# Mutating a minibinder against an AhpD family protein

The target was a bacterial alkylhydroperoxidase-like protein of the AhpD family.

Target sequence: MTRIKLSNYGNSAFEKLIGHNKNILDKWNELEVTLFTSSSLSTELLEQVRRTIAFENECEYCMVKGGKVDPYQTDEKINLAIAFAQIFSINHKDISNKHFELLKEEFTDKEISELCTFISFISSSQKLGRIYNLTEEYQQNKVTSMKELT

Starting binder sequence: NLKEILARFKLMKKELEKAEKTFREKLKKVFSKGDPDKQKIKGGKSNFKAKAKMYVIVLQELSDFKYDVDEKIDEITKEAQ

Computed backbone of the complex, before any changes:
């Protein structure tokens, strides 16, 4: 049983909980699509970052269902993004100017902006799902869409 | 009051020590197979270095901040006497 009633708007429990205000749901979905599909960042990078945030903020069971972070990743740009996302997930207050100087070695300002926005959005989605006490089954459609993009 | 302020700084120190432990464990896992400066990878690139650089920055800045918190605790403790 969900903590509040599901609305009539949306395709999943997660969306139906947001969908008590249809305009908010519509803009949430538009932003999500934009962050996954219109980024200058590769789909491989975004997927590894998403999995990293899921691991740091969710149980290992949730990690198995969403796929695992690649422990043998050799791409320097992807590894910097993964480490940055790990620090953010543990405590975003530990990110400093020196971290941004390091990111600039592999990323443009546009890419850093996209990365930070993506990390923040994914983290907010997970917090919302946790506040509503949703299981991974209710978030199944988001994981499927991400796999289709890769 | 000074007692309340001191308690807040001691709590902050506790949170800094927790953060240090977390990032030291992450760094330790990155280097589980040896010294990253001596590890060689075909092509000269190393994923250990990227992760290590990010974690070392955190640990250095936490250590600096913890030193500042310790200085404040000492000051407030002397004022409370």
């Amino acid at each position: 049983m969900t903590r509040i009633k599901l609305s009539n708007y949306g395709n999943s429990a997660f969306e139906k909980l947001i969908g008590h205000n249809k305009n908010i749901l519509d803009k949430w979905n538009e932003l999500e699509v934009t962050l996954f599909t219109s980024s200058s960042l590769s789909t491989e990078l975004l997927e590894q970052v998403r999995r990293t945030i899921a691991f740091e903020n969710e149980c290992e069971y949730c990690m198995v269902k969403g796929g695992k972070v690649d422990p043998y990743q050799t791409d320097e740009k992807i590894n910097l993004a993964i480490a940055f996302a790990q620090i953010f997930s543990i405590n975003h207050k530990d990110i400093s100017n020196k971290h941004f100087e390091l990111l600039k070695e592999e990323f443009t300002d546009k890419e850093i902006s996209e990365l930070c926005t993506f990390i923040s959005f994914i983290s907010s989605s997970q917090k919302l799902g946790r506040i509503y006490n949703l299981t991974e089954e209710y978030q199944q459609n988001k994981v499927t869409s991400m796999k289709e993009l890769t | 009051n000074l007692k309340e302020i001191l308690a807040r700084f001691k709590l902050m120190k506790k949170e800094l020590e927790k953060a240090e432990k977390t990032f030291r464990e992450k760094l330790k896992k990155v280097f589980s197979k040896g010294d990253p400066d001596k590890q060689k990878i075909k092509g000269g690139k190393s994923n250990f270095k990227a992760k290590a650089k990010m974690y070392v920055i955190v640990l250095q800045e936490l250590s600096d901040f913890k030193y500042d918190v310790d200085e404040k605790i000492d000051e407030i403790t002397k004022e409370a006497q």

All structures and binding effects here are computational predictions, and none was measured.

## The hydrophobic center and its rim

Trial 1 combined p.Met54Phe and p.Glu61Val in the binder's second helix. Met54 had nestled among target Leu80, Ala83, Phe84, Ile87, His99, Leu102 and Leu103, while Glu61 had hydrogen-bonded to target Ser96. The variant was predicted to bind worse than the starting design. It yielded no reliable pose, and either mutation could have been responsible.

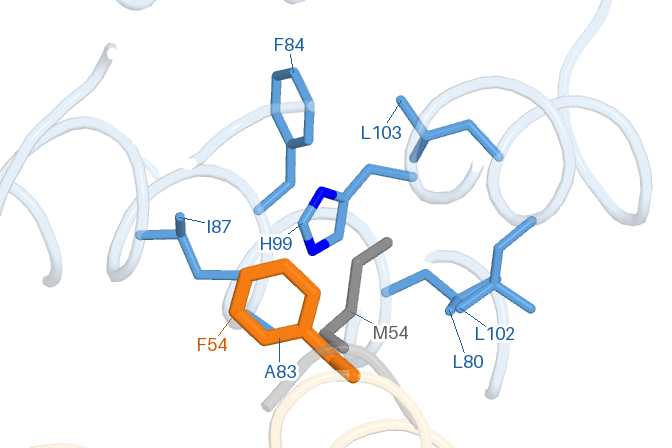
Binder p.Met54Phe overlaid on the earlier pose near target Leu80, Phe84 and His99, with the old side chain gray, the new one orange and target residues blue. Each close-up shows one of several predicted models, with close polar atoms joined by dashes; a bond that most other predictions lack is treated as absent in the text.

Trial 2 introduced p.Ala50Tyr, also in the second helix, where alanine had rested against target Asn79 and Leu80. The mutation made essentially no difference to predicted binding. Tyrosine additionally reached target Glu76 and Leu102, but binder Met54 lost target Leu103 and binder Val58 lost target Ile87. The gains and losses may have canceled, and the starting design remained the current lead.

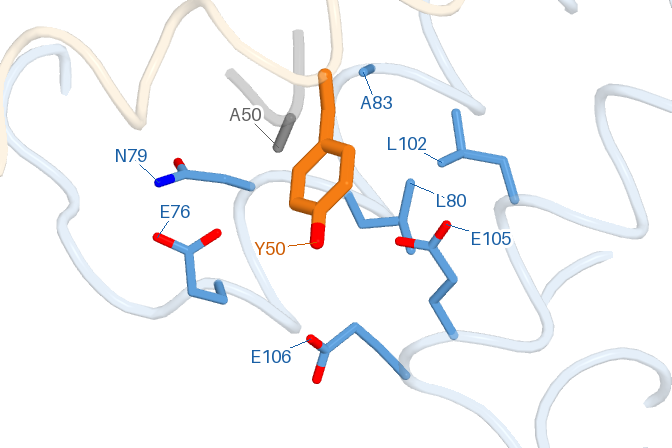
Binder p.Ala50Tyr beside target Glu76, Asn79, Leu80 and Leu102.

Trial 3 paired p.Thr22Phe with p.Glu61Trp. Thr22, in the first helix, had touched target Ile90, and Glu61 had bonded to target Ser96. Relative to the current lead, predicted binding deteriorated. With no dependable pose, the effects of the two bulky rings could not be separated.

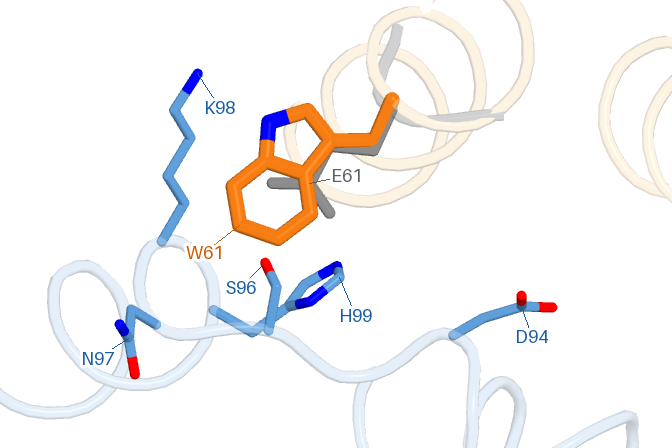
Binder p.Glu61Trp overlaid on the earlier pose near target Asp94, Ser96 and Lys98.

Trial 4 tested p.Lys53Gln, at a second-helix lysine that had lain against target Leu102. The variant's computed affinity came out behind the current lead's. Its placement was uncertain, but glutamine is shorter and uncharged, so it may have covered the leucine less well or lost an attraction to nearby target Glu105.

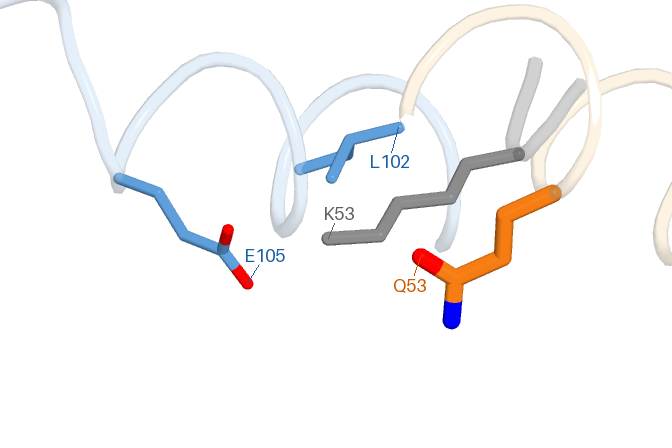
Binder p.Lys53Gln overlaid on the earlier pose beside target Leu102 and Glu105.

Trial 5 combined p.Ala50Val and p.Tyr55Phe. Ala50 had met target Asn79 and Leu80, while Tyr55 had contacted target Ile87 and hydrogen-bonded to Gln86. The variant was predicted to bind worse, and no trustworthy pose emerged. Valine's branched side chain suits helices less well than alanine, and phenylalanine lacks the bonding hydroxyl, but neither change was isolated.

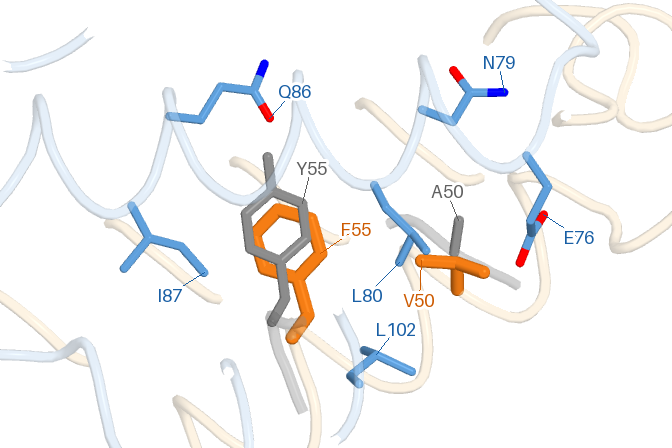
Binder p.Ala50Val and p.Tyr55Phe overlaid on the earlier pose near target Asn79, Leu80, Gln86 and Ile87.

Trial 6 joined p.Phe23Trp to p.Glu61Gln. Phe23, in the first helix, had leaned on target Ile87 and Ile90, and Glu61 had bonded to target Ser96. Together the mutations weakened predicted binding. The complex could not be modelled with confidence, leaving both the larger ring and the lost charge as possible causes.

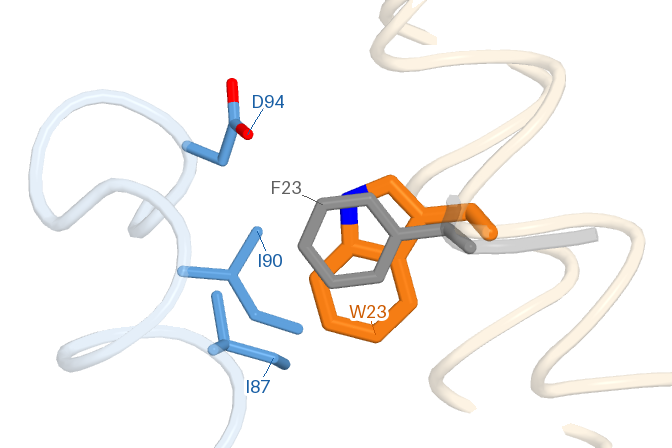
Binder p.Phe23Trp overlaid on the earlier pose near target Ile87, Ile90 and Asp94.

Trial 7 made p.Asn47His in the second helix. Asparagine had touched target Gln73 and Asn79 and hydrogen-bonded to the Gln73 backbone. Predicted binding stayed about level with the current lead. Histidine can also donate a hydrogen bond, but the pose was too doubtful to show whether it did, and the mutation was not kept.

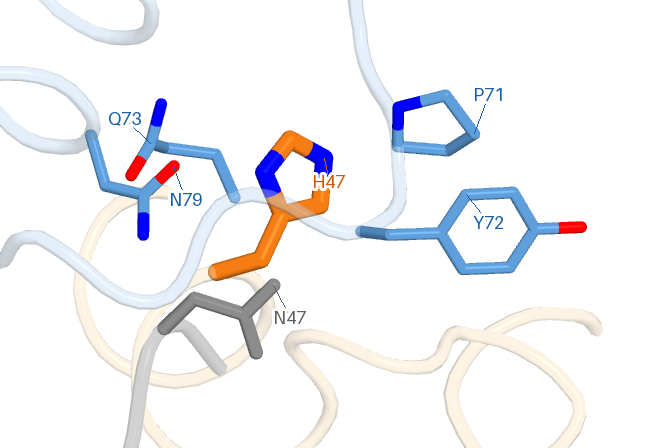
Binder p.Asn47His near target Pro71, Tyr72, Gln73 and Asn79.

Trial 8 examined p.Met54Phe alone, at the methionine lodged in the target's hydrophobic patch around Leu80, Phe84 and Leu102. Set against the current lead, its computed affinity fell behind. No reliable pose was found, but a rigid ring probably could not follow contours that flexible methionine fitted. This mutation alone could have accounted for trial 1.

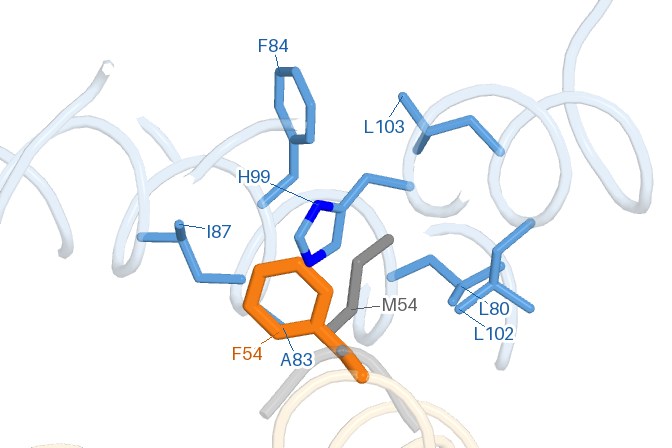
Binder p.Met54Phe overlaid on the earlier pose among target Leu80, Phe84, Ile87 and Leu102.

Trial 9 tried p.Lys53Glu, again replacing the lysine against target Leu102. The variant was predicted to bind worse, and its pose was uncertain. Since glutamine had also fared poorly, lysine's length or positive charge probably mattered. None of the mutations so far was carried forward.

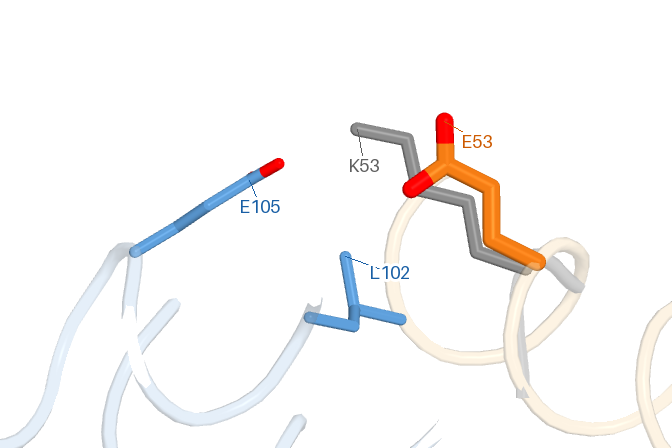
Binder p.Lys53Glu beside target Leu102 and Glu105.

## The surface around target Ala83 and Ile87

Trial 10 introduced p.Phe23Tyr at the ring touching target Ile87 and Ile90. The mutation made the binder's predicted binding far stronger, and this variant became the current lead. Tyrosine preserved both contacts and added packing and a hydrogen bond with target Asp94, while binder Lys51 gained contact with target Ala83. The hydroxyl probably supplied a polar partner at the edge of a hydrophobic surface.

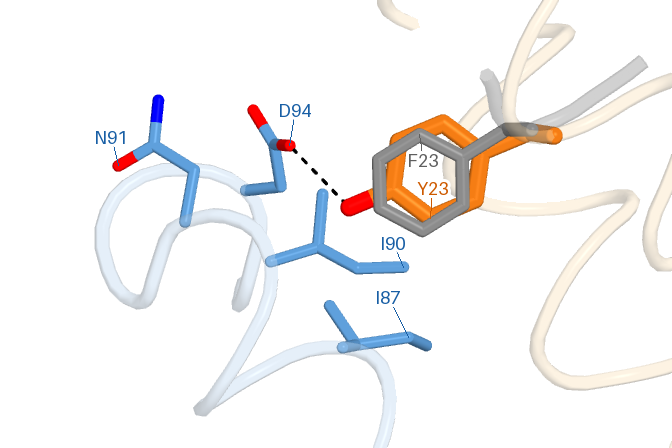
Binder p.Phe23Tyr with target Ile87, Ile90, Asn91 and Asp94.

Trial 11 paired p.Ala50Val with p.Glu61Arg. In the current lead, Ala50 had touched target Leu80 and Glu61 had bonded to target Ser96. Predicted binding deteriorated sharply, and no credible pose remained. Branching at position 50 or charge reversal at 61 could have been at fault, though bulk alone at 50 seemed unlikely, since tyrosine had been tolerated.

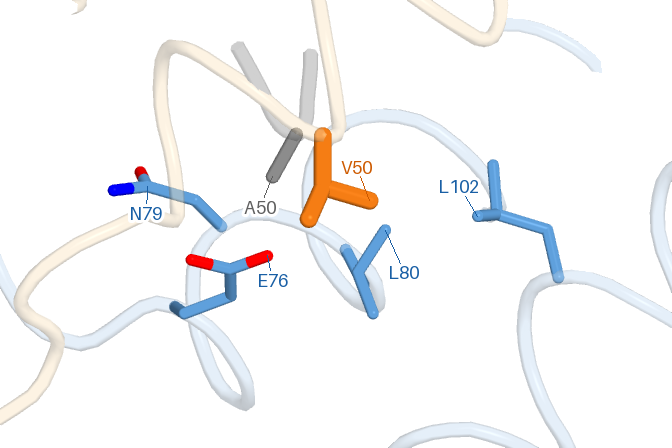
Binder p.Ala50Val overlaid on the earlier pose near target Glu76, Asn79, Leu80 and Leu102.

Trial 12 tested p.Lys51Ser in the second helix, where lysine had stretched across target Asn79, Ile82 and Ala83. Its computed affinity came out about even with the current lead's, and it was not adopted. Serine only grazed Ala83, the binder shifted, and its Met54 lost target Leu80. The lysine's contacts apparently contributed little.

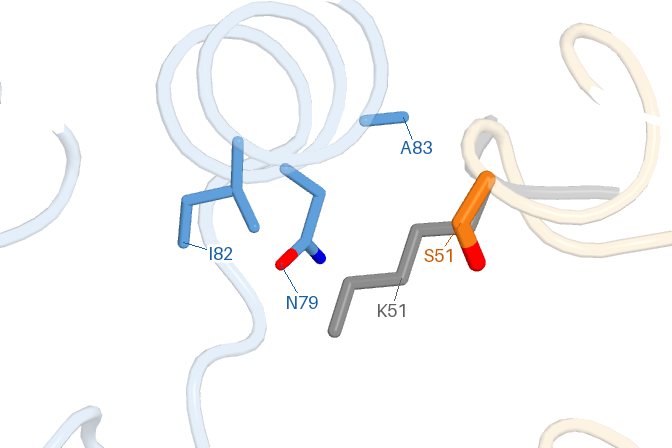
Binder p.Lys51Ser near target Asn79, Ile82 and Ala83.

Trial 13 made p.Tyr55Met, replacing a tyrosine that had lain against target Ala83 and Ile87 and hydrogen-bonded to Gln86. The variant was predicted to bind better and became the current lead. Methionine merely brushed Gln86 and Ile87, and the pose shifted. Binder Lys51 gained target Gln86, while binder Thr22, Tyr23 and Met54 lost target Ile90, Ile87 and Leu80, respectively. These contacts did not explain the gain, though removing the ring may have let the helices settle differently.

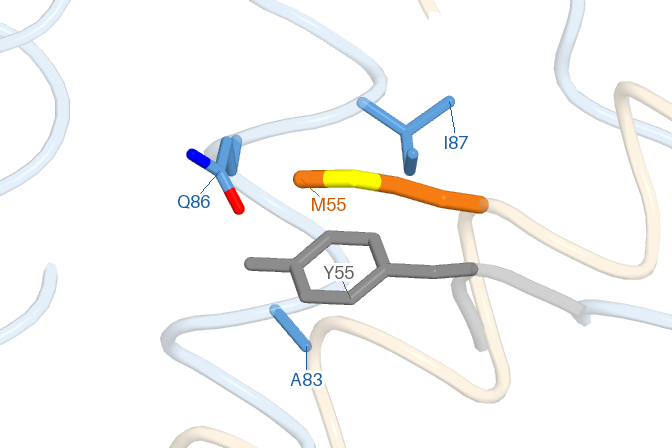
Binder p.Tyr55Met beside target Ala83, Gln86 and Ile87.

## The target's Tyr72 loop and Ile90

Trial 14 combined p.Gly44Ile and p.Lys51Ser in the second helix. Gly44 had made no consistent target contact, and Lys51 had touched target Ala83 and Gln86. The pair greatly strengthened predicted binding, and both mutations entered the current lead. Ile44 packed against target Tyr72, and Ser51 hydrogen-bonded to target Gln86.

The binder also moved. Its Glu4 and Arg8 formed salt bridges with target Lys93 and Asp94, respectively, and its Leu11 met target Ile90, while its Tyr23 left Ile90 and Asp94. Isoleucine plausibly added a hydrophobic anchor and steadied the helix. However, it was never tested alone, and serine's neutral result had come before p.Tyr55Met, so the credit belonged to the pair.

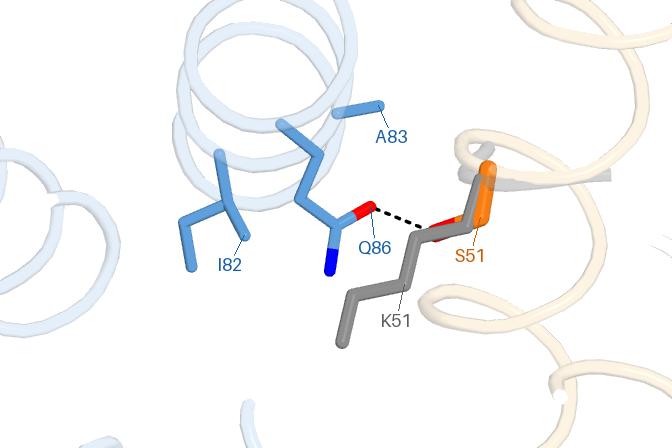
Binder p.Lys51Ser with target Ile82, Ala83 and Gln86.

Trial 15 brought together p.Met12Ile and p.Gly43Asp. Met12, in the first helix, had contacted target Ile87 and Ile90, while Gly43, in the second, had skimmed target Tyr72, Gln73, Thr74 and Asn79. Relative to the current lead, predicted binding declined. Asp43 sat against target Tyr72, Gln73 and Thr74, but Ile12 kept only Ile90, and binder Met54 lost target Leu80. The lost hydrophobic packing may have outweighed the added loop contacts.

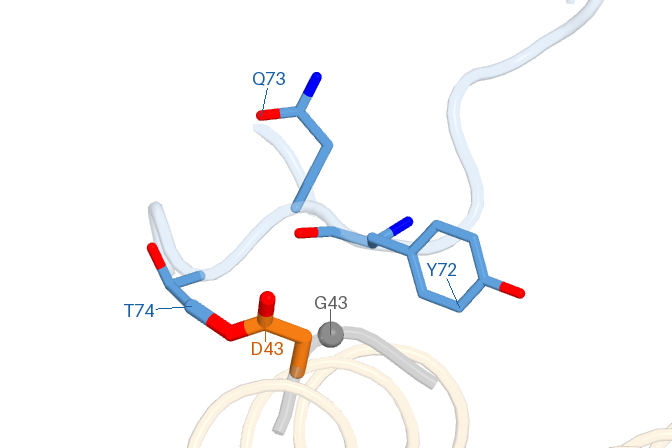
Binder p.Gly43Asp against target Tyr72, Gln73 and Thr74.

Trial 16 isolated p.Met12Ile, at the methionine spanning target Ile87 and Ile90. Its computed affinity came out behind the current lead's. Isoleucine again touched only Ile90, suggesting that the shorter, branched side chain could not reach Ile87. This could have explained trial 15 without any harm from Asp43.

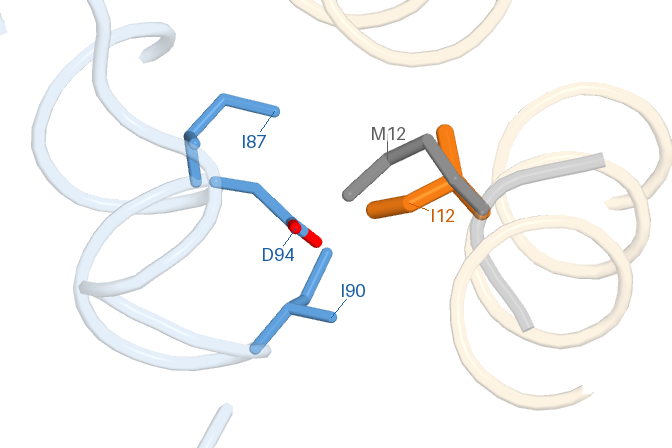
Binder p.Met12Ile near target Ile87, Ile90 and Asp94.

## The whole interface

The best design came from trial 14 and carried p.Phe23Tyr, p.Gly44Ile, p.Lys51Ser and p.Tyr55Met. It had a confidently modelled interface and was predicted to bind far better than the starting design.

Final binder sequence: NLKEILARFKLMKKELEKAEKTYREKLKKVFSKGDPDKQKIKGIKSNFKASAKMMVIVLQELSDFKYDVDEKIDEITKEAQ

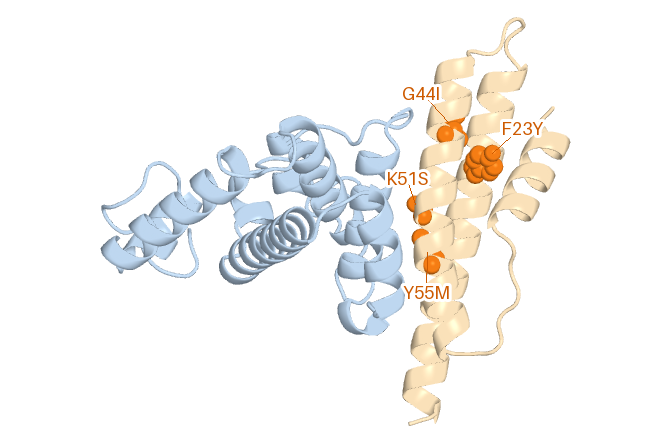
The final complex, with the target pale blue, the binder pale orange and side chains that differ from the start as orange spheres.

The predictions favored a center of flexible hydrophobic side chains: binder Met54 in the target patch around Leu80, Phe84 and Leu102, and binder Met12 across target Ile87 and Ile90. Binder Leu11, Ile57 and Val58 extended that packing, and the long, positive Lys53 was preferred beside target Leu102.

At the edges, the favored design paired hydrophobic Ile44 against target Tyr72 with small, polar Ser51 at target Gln86. Its Glu4 and Arg8 complemented target Lys93 and Asp94, and its Glu61 bonded to target Ser96. Methionine was preferred to tyrosine at binder position 55. Tyrosine was preferred to phenylalanine at 23, although its contacts did not survive the later repositioning.

The predictions argued against phenylalanine at binder position 54, isoleucine at 12, and glutamine or glutamate at 53. Valine at 50 and replacements of Glu61 also warranted caution, though they were tested only in pairs. Overall, the models favored fit and reach over added bulk, and extra contacts alone did not ensure better predicted binding.